# Reading a nanobody interface against a DUF5659 domain-containing protein

The starting design is a 117-residue nanobody that sits against a mostly helical surface of its target, a DUF5659 domain-containing protein from Spirochaetia.

Starting nanobody: QVQLQESGGGLVQAGGSLRLSCKASGITVSSYLLTWYRQAPGKERELVALIFVDGGTLTVDSVKGRFTISRDNVQNTVYLEMNNLKPEDTAVYYCNADNMDTGEEYWGQGTQVTVSS

Target, possibly one domain of the full protein: MEERVITTDLYEGAYYLCRGAQLANVAGKKWNGKIACELTFSSPQMAELQISFFKGEALVNLLTFRRMFGQVHALTYKEKRRCQNILKNGGSL

Co-folded model of the target and the binder:
Amino acid sequence: MEERVITTDLYEGAYYLCRGAQLANVAGKKWNGKIACELTFSSPQMAELQISFFKGEALVNLLTFRRMFGQVHALTYKEKRRCQNILKNGGSL
Amino acid sequence: QVQLQESGGGLVQAGGSLRLSCKASGITVSSYLLTWYRQAPGKERELVALIFVDGGTLTVDSVKGRFTISRDNVQNTVYLEMNNLKPEDTAVYYCNADNMDTGEEYWGQGTQVTVSS
């Protein structure tokens, strides 16, 4: 069974990728006058992964994490760019 | 001038396969973040798959195990191999190249994929 977690935290997202979670969705939302990029991850163990992250028990290979952080950063960059273009052209998110 | 040209779309029955190509000119694909998006009528354009400069790939879970993004640096071409197609995959598919360091972004004109039941 697949579980899902939504986060805007790039470190949390990178951790989920390190642990083999799948990207389910990327969506920019307007939040307090800024664009927040919501990343949705899915895995049979997302609840366990989230608990590990917030308890300070998230262990990862450093170089793998560096690479996954770069990927999450790129995802966020692309989604924020898409949303900025929509707002620039008078659209709504 | 930079151009991205998509091809390989068409009409296919559910369960079928298609391979989309995106031929680039004016850029070297291996230096860009390469993305396939799709847009169904009346819906927002959505991300389908990416290939990062480091060669890593991501696909969204709705197409996991069915779609594969790849690139051929010799042919300067990005591919989206689509297997086990479903009617909900019906959309115009767009190739996108983005250089995060320079801010350059390029879009193809799109190719129609129609999956009939």

Residues are numbered sequentially along each chain, not by an antibody scheme. The binder's CDR2 loop covers target Arg67, Gln71, Ala74 and Leu75, while CDR1 rests against Ala74 and Lys78. CDR3 meets target Tyr77, Lys78 and Arg81, and part of the framework reaches a strand around target Gln22 and Leu23.

All structures and outcomes here are computed predictions, with no affinity measurements behind them. Each mutant is made from and compared with the reference, the best design so far.

## 1. D98E

Does D98E cost us anything in binding to the target?

Prediction: Yes, binding weakens. Binder Asp98 packs against and hydrogen-bonds to target Tyr77, and forms salt bridges with Lys78 and Arg81. Glutamate keeps only the bridges, and binder Glu105 loses its own to the same pair. The extra methylene probably upsets a closely fitted cluster of charges.

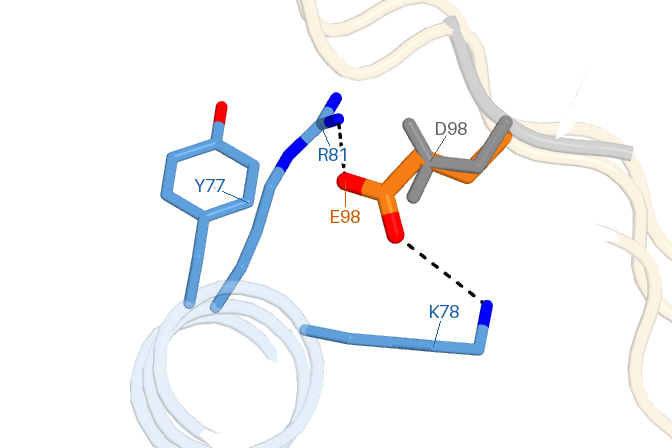
D98E, with the old side chain in gray, the new in orange, and target Tyr77, Lys78 and Arg81 in blue. Each close-up shows one of several predicted models, with close polar atoms joined by dashes; the description keeps to bonds found in a majority of the models.

## 2. F52L and M100L

After F52L and M100L, does the nanobody bind more or less avidly?

Prediction: Less avidly, it seems. Binder Leu52 keeps target Gln71 but loses Ala74, while Leu100 keeps Ala74 and Tyr77 but loses His73. Binder Thr57 and Leu58 gain contacts with target Gln71, but salt bridges to target Arg67 and Arg4 disappear. Neither mutation can be blamed alone.

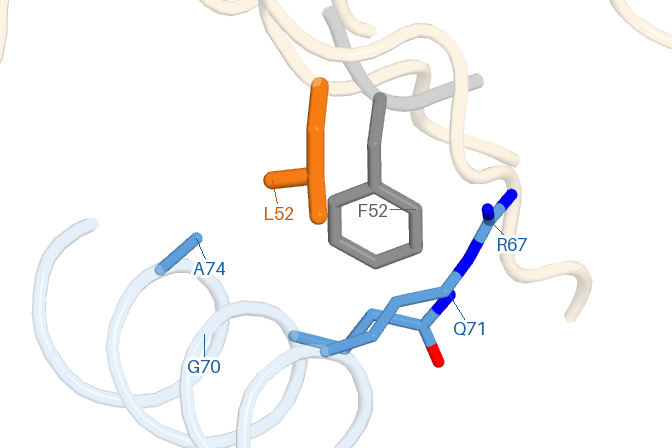
F52L beside target Arg67, Gly70, Gln71 and Ala74.

## 3. N96K and E104T

Would the N96K, E104T mutant be a stronger or a weaker candidate for binding?

Prediction: Far weaker, with no reliable model of the complex. Binder Asn96 normally hydrogen-bonds to target Lys78, whereas Glu104 only grazes Arg81. Adding a positive charge and removing a negative one beside this basic patch plausibly causes repulsion, though the effects cannot be separated.

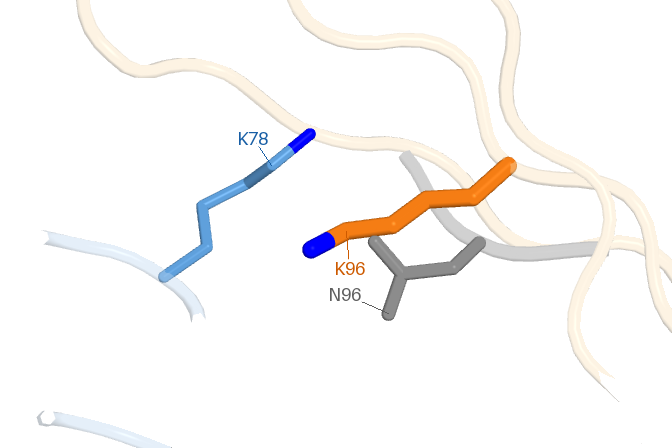
N96K beside target Lys78.

## 4. L50Q

Does L50Q cost any binding?

Prediction: No evident cost; binding holds, and the reference stays. Binder Leu50 packs against target Leu75, while the polar glutamine merely brushes Leu75 and Lys78. That hydrophobic contact seems dispensable in the starting design.

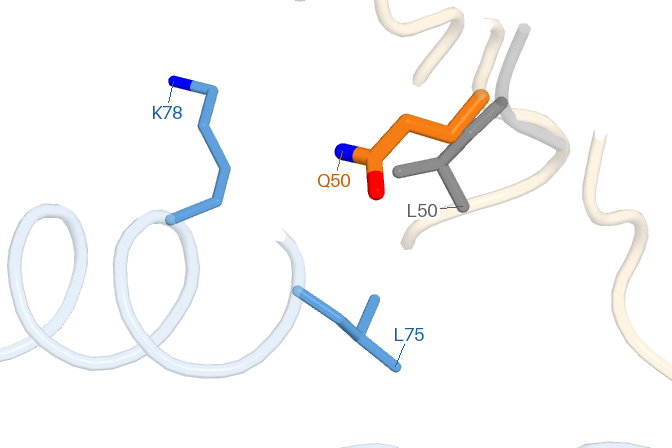
L50Q beside target Leu75 and Lys78.

## 5. D98T

After D98T, is the target bound more or less avidly?

Prediction: Far less avidly, and the binder cannot be placed with confidence. Threonine lacks the carboxylate that binder Asp98 offers to target Tyr77, Lys78 and Arg81. Together with D98E, this suggests that the position needs both a negative charge and aspartate's short reach.

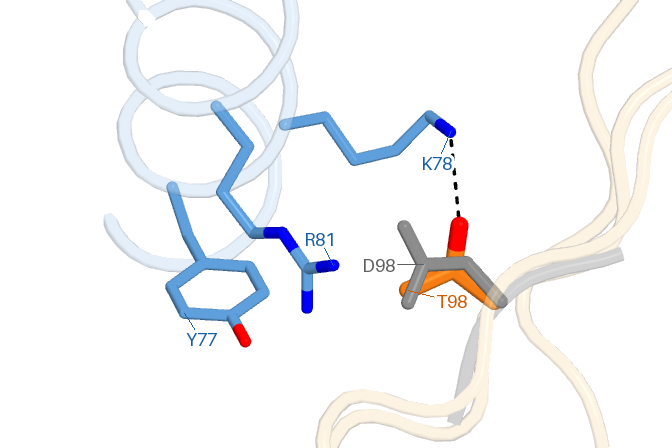
D98T beside target Tyr77, Lys78 and Arg81.

## 6. F52A and M100Y

Would F52A with M100Y make a stronger or a weaker candidate?

Prediction: Much weaker, it seems, and no dependable pose emerges. Alanine removes the binder ring that lies against target Gln71 and Ala74. Tyrosine puts a rigid ring where flexible Met100 fits among target His73, Ala74 and Tyr77. A cavity, crowding or both could be responsible.

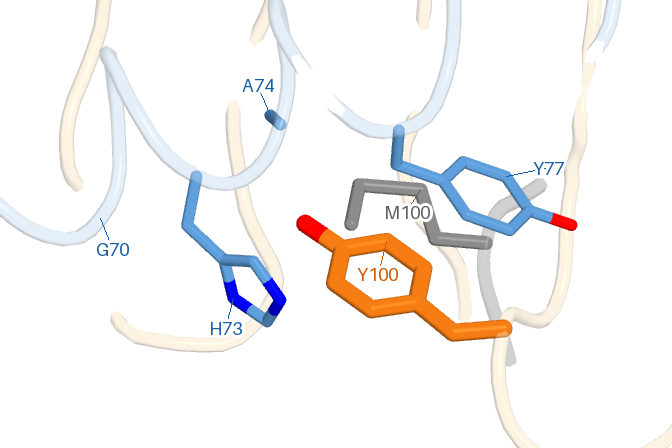
M100Y beside target Gly70, His73, Ala74 and Tyr77.

## 7. L50F and L58Q

Do L50F and L58Q cost us anything in binding?

Prediction: No, binding stays about level, so the reference is kept. Binder Phe50 meets target Leu75 as leucine does. Gln58 retains target Leu23 but gives up Leu75. Both mutations may be tolerated, or their effects may cancel.

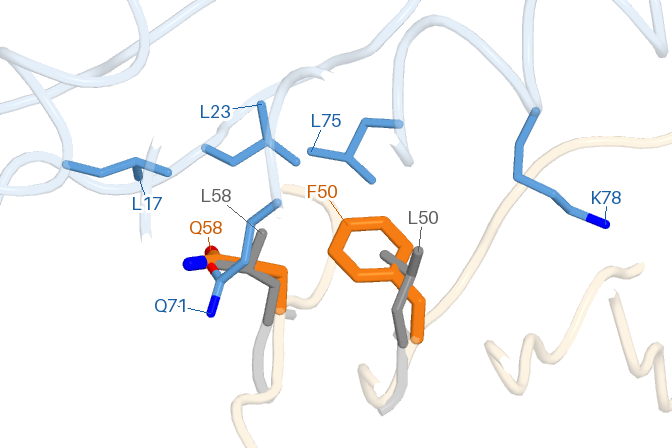
L50F and L58Q near target Leu23, Gln71 and Leu75.

## 8. E105D

After E105D, does the nanobody bind more or less avidly?

Prediction: Apparently neither, and Glu105 stays. The shorter binder Asp105 keeps its packing and salt bridge with target Arg81 but no longer bridges to Lys78. Binder Asp98 also loses target Tyr77, and Leu58 loses Leu75. An acid that reaches Arg81 may be enough here.

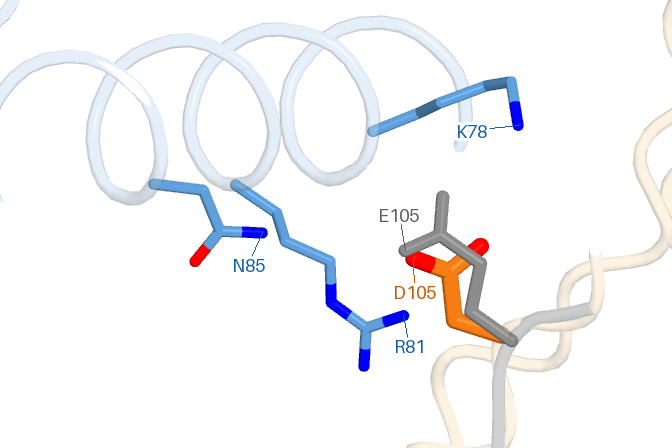
E105D beside target Lys78, Arg81 and Asn85.

## 9. G103S

Would the G103S mutant be a stronger or a weaker candidate?

Prediction: Neither; it seems equivalent and is not carried forward. Binder residue 103 hydrogen-bonds to target Arg81 through its backbone before and after, which probably explains why a small side chain is tolerated. Binder Leu58 slips off target Leu75 without apparent penalty.

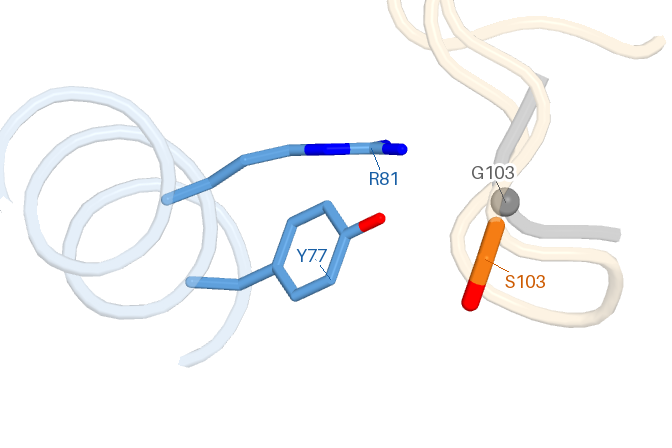
G103S beside target Tyr77 and Arg81.

## 10. D54L

Does D54L carry a cost in binding?

Prediction: Yes, some binding is lost. Binder Asp54 packs against target Arg67 and pairs with its charge, whereas leucine finds no lasting partner. Binder Asp98 also loses its packing on Tyr77, and Glu105 its bridge to Lys78. A hydrophobic side chain seems ill suited to this polar edge.

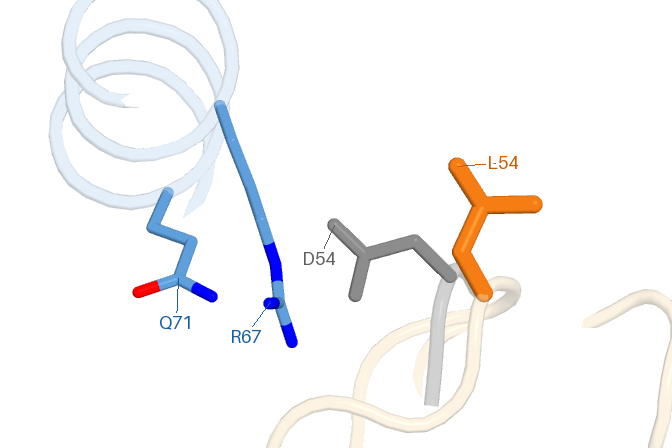
D54L beside target Arg67 and Gln71.

## 11. F52L and T57A

After F52L and T57A, is binding more or less avid?

Prediction: More avid, it seems, and this mutant becomes the reference. Binder residue 52 trades target Ala74 for Gly70 while keeping Gln71. Ala57 lightly touches Gln71, where threonine has no steady contact, and binder Leu58 now packs there too. The salt bridges from binder Asp54 to Arg67 and Asp61 to Arg4 are lost.

CDR2 may settle better against the helix. Since F52L also appears in mutant 2, the accompanying mutation seems to matter, but neither change here is tested alone.

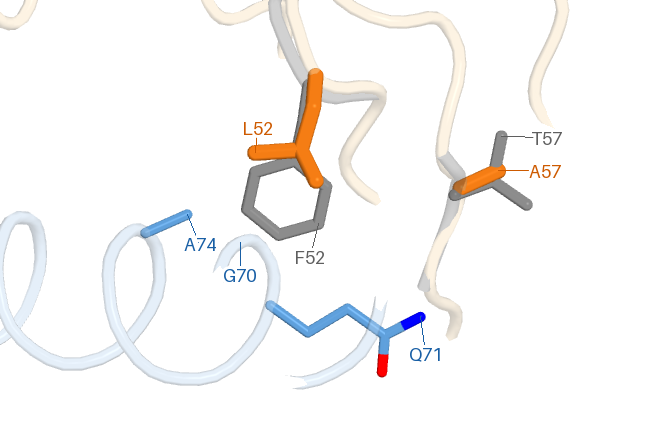
F52L and T57A beside target Gly70, Gln71 and Ala74, with the old binder laid onto the new pose.

## 12. L50Y and G103V

Would L50Y with G103V give a stronger or a weaker candidate?

Prediction: Far weaker, with no trustworthy placement of the binder. In the new reference, binder Leu50 rests on target Ala74, and the Gly103 backbone bonds to Arg81. Tyrosine might bury an unpaired hydroxyl, or branched valine might distort the loop; either could explain the drop.

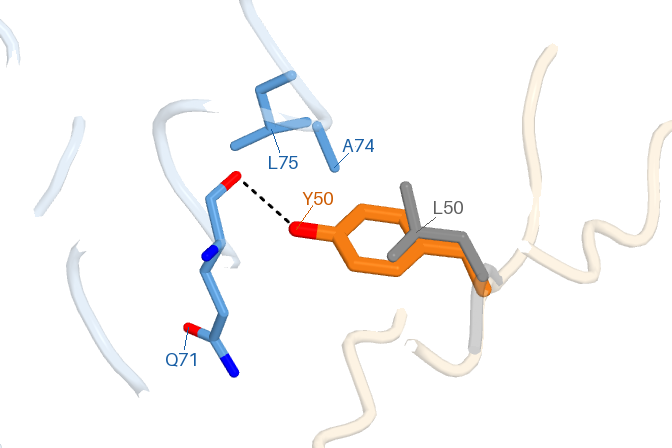
L50Y beside target Gln71, Ala74 and Leu75.

## 13. L50T

Does L50T cost us any binding?

Prediction: Yes, binding declines. Binder Leu50 packs against target Ala74, but threonine only skims Leu75. Because the longer glutamine is tolerated in the starting design, short reach or early branching may matter more than polarity, although the backgrounds differ.

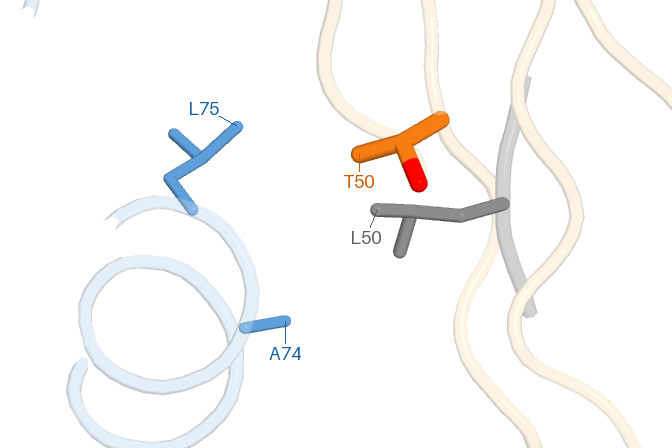
L50T beside target Ala74 and Leu75.

## 14. L58F

After L58F, does the nanobody hold the target more or less avidly?

Prediction: More avidly, so Phe58 joins the reference. Both binder side chains pack against target Gln71 and Leu75, and binder Leu52 actually loses Gln71. The contacts alone do not explain the gain, though the broad ring may cover the same surface more fully.

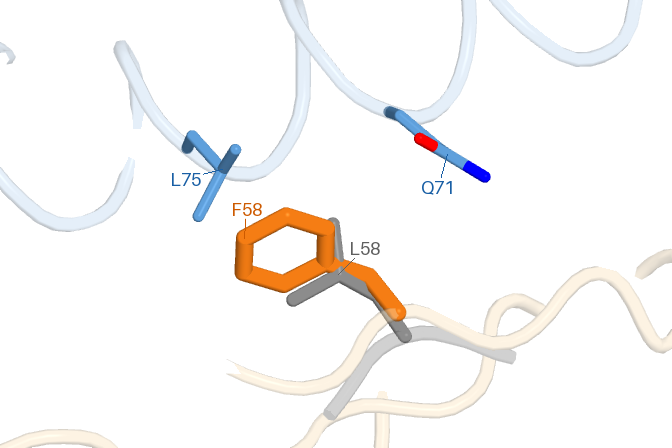
L58F beside target Gln71 and Leu75.

## 15. L50E and L52I

Would the L50E, L52I mutant be a stronger or a weaker candidate?

Prediction: Weaker, it seems. Binder residue 50 shifts from target Ala74 to Leu75, and residue 52 keeps Gly70 but also leaves Ala74. Binder Glu105 gains a salt bridge to Lys78. Uncovering Ala74, or pressing a charge against hydrophobic Leu75, may outweigh that bridge.

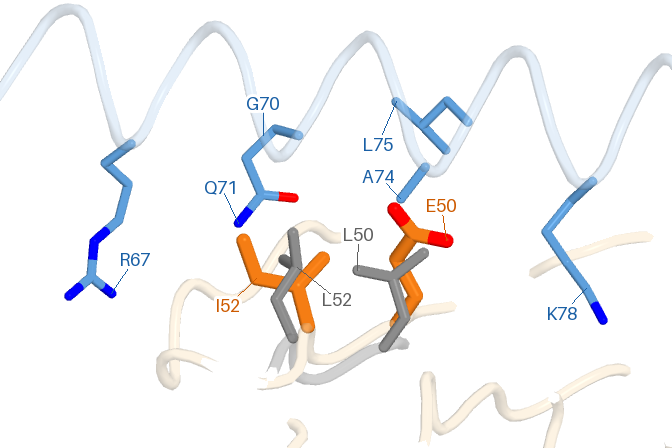
L50E and L52I near target Gly70, Ala74, Leu75 and Lys78.

## 16. L50F

Does L50F on its own cost anything in binding?

Prediction: No cost; binding holds about level, and Leu50 stays. The binder's ring adds target Gln71 and Leu75 to the Ala74 contact, while binder Thr35 and Tyr37 gain hydrogen bonds to Lys78. Additional contacts do not necessarily improve predicted binding.

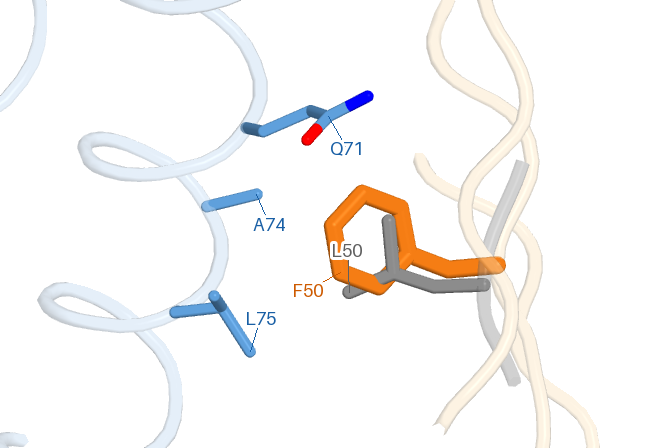
L50F beside target Gln71, Ala74 and Leu75.

## 17. G56N

After G56N, does the nanobody bind more or less avidly?

Prediction: More avidly, it seems, and Asn56 enters the reference. Binder Gly56 scarcely reaches target Arg67. Asparagine packs against it and hydrogen-bonds to its backbone and to Gln71, probably helping because an amide can both donate and accept hydrogen bonds. Binder Tyr37 and Glu105 also gain contacts with target Lys78, while Met100 loses Ala74.

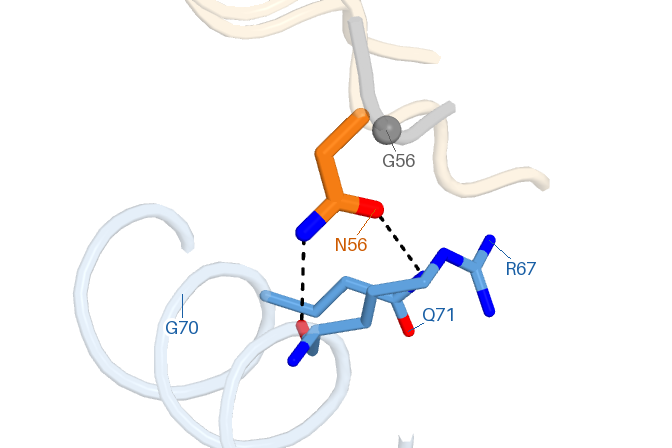
G56N beside target Arg67, Gly70 and Gln71.

## 18. L33F

Would the L33F mutant be a stronger or a weaker candidate?

Prediction: Weaker, so Leu33 stays. Both binder side chains pack against target Ala74, Tyr77 and Lys78, leaving the loss unexplained by contacts. The ring may be too bulky for a space that leucine already fills.

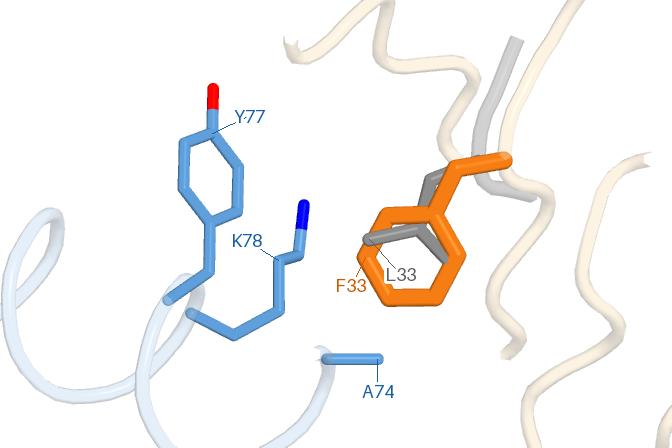
L33F beside target Ala74, Tyr77 and Lys78.

## What this target wants from a binder

The best design carries F52L, G56N, T57A and L58F, all in CDR2. Its interface is confidently modelled, and it is predicted to be a far better binder than the start.

Final nanobody: QVQLQESGGGLVQAGGSLRLSCKASGITVSSYLLTWYRQAPGKERELVALILVDGNAFTVDSVKGRFTISRDNVQNTVYLEMNNLKPEDTAVYYCNADNMDTGEEYWGQGTQVTVSS

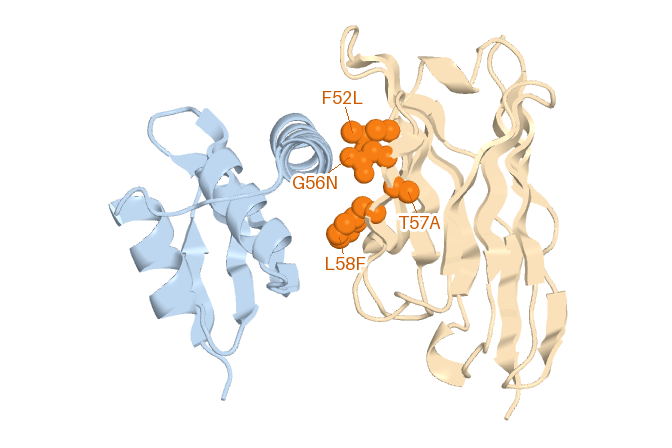
The final complex, with the target in pale blue, the binder in pale orange and the side chains that differ from the start as orange spheres.

Facing target Tyr77, Lys78 and Arg81, the predictions favor an acidic CDR3, above all aspartate at binder position 98. Either acid serves at 105, and glycine or serine at 103. Binder Asn96 supplies a hydrogen bond and Met100 flexible packing, though neither is tested alone.

Along target Gly70, Gln71, Ala74 and Leu75, they favor well-sized hydrophobic side chains on the binder: leucine at 33, leucine or phenylalanine at 50, Leu52 together with Ala57, and phenylalanine at 58. Near target Arg67, they prefer polar residues, Asp54 and the hydrogen-bonding Asn56.

They argue against lengthening or neutralizing binder Asp98, and against leucine at 54, threonine at 50 and phenylalanine at 33. Lysine at 96, alanine at 52, tyrosine at 50 or 100, glutamate at 50 and valine at 103 also look risky, but that evidence comes only from paired mutations.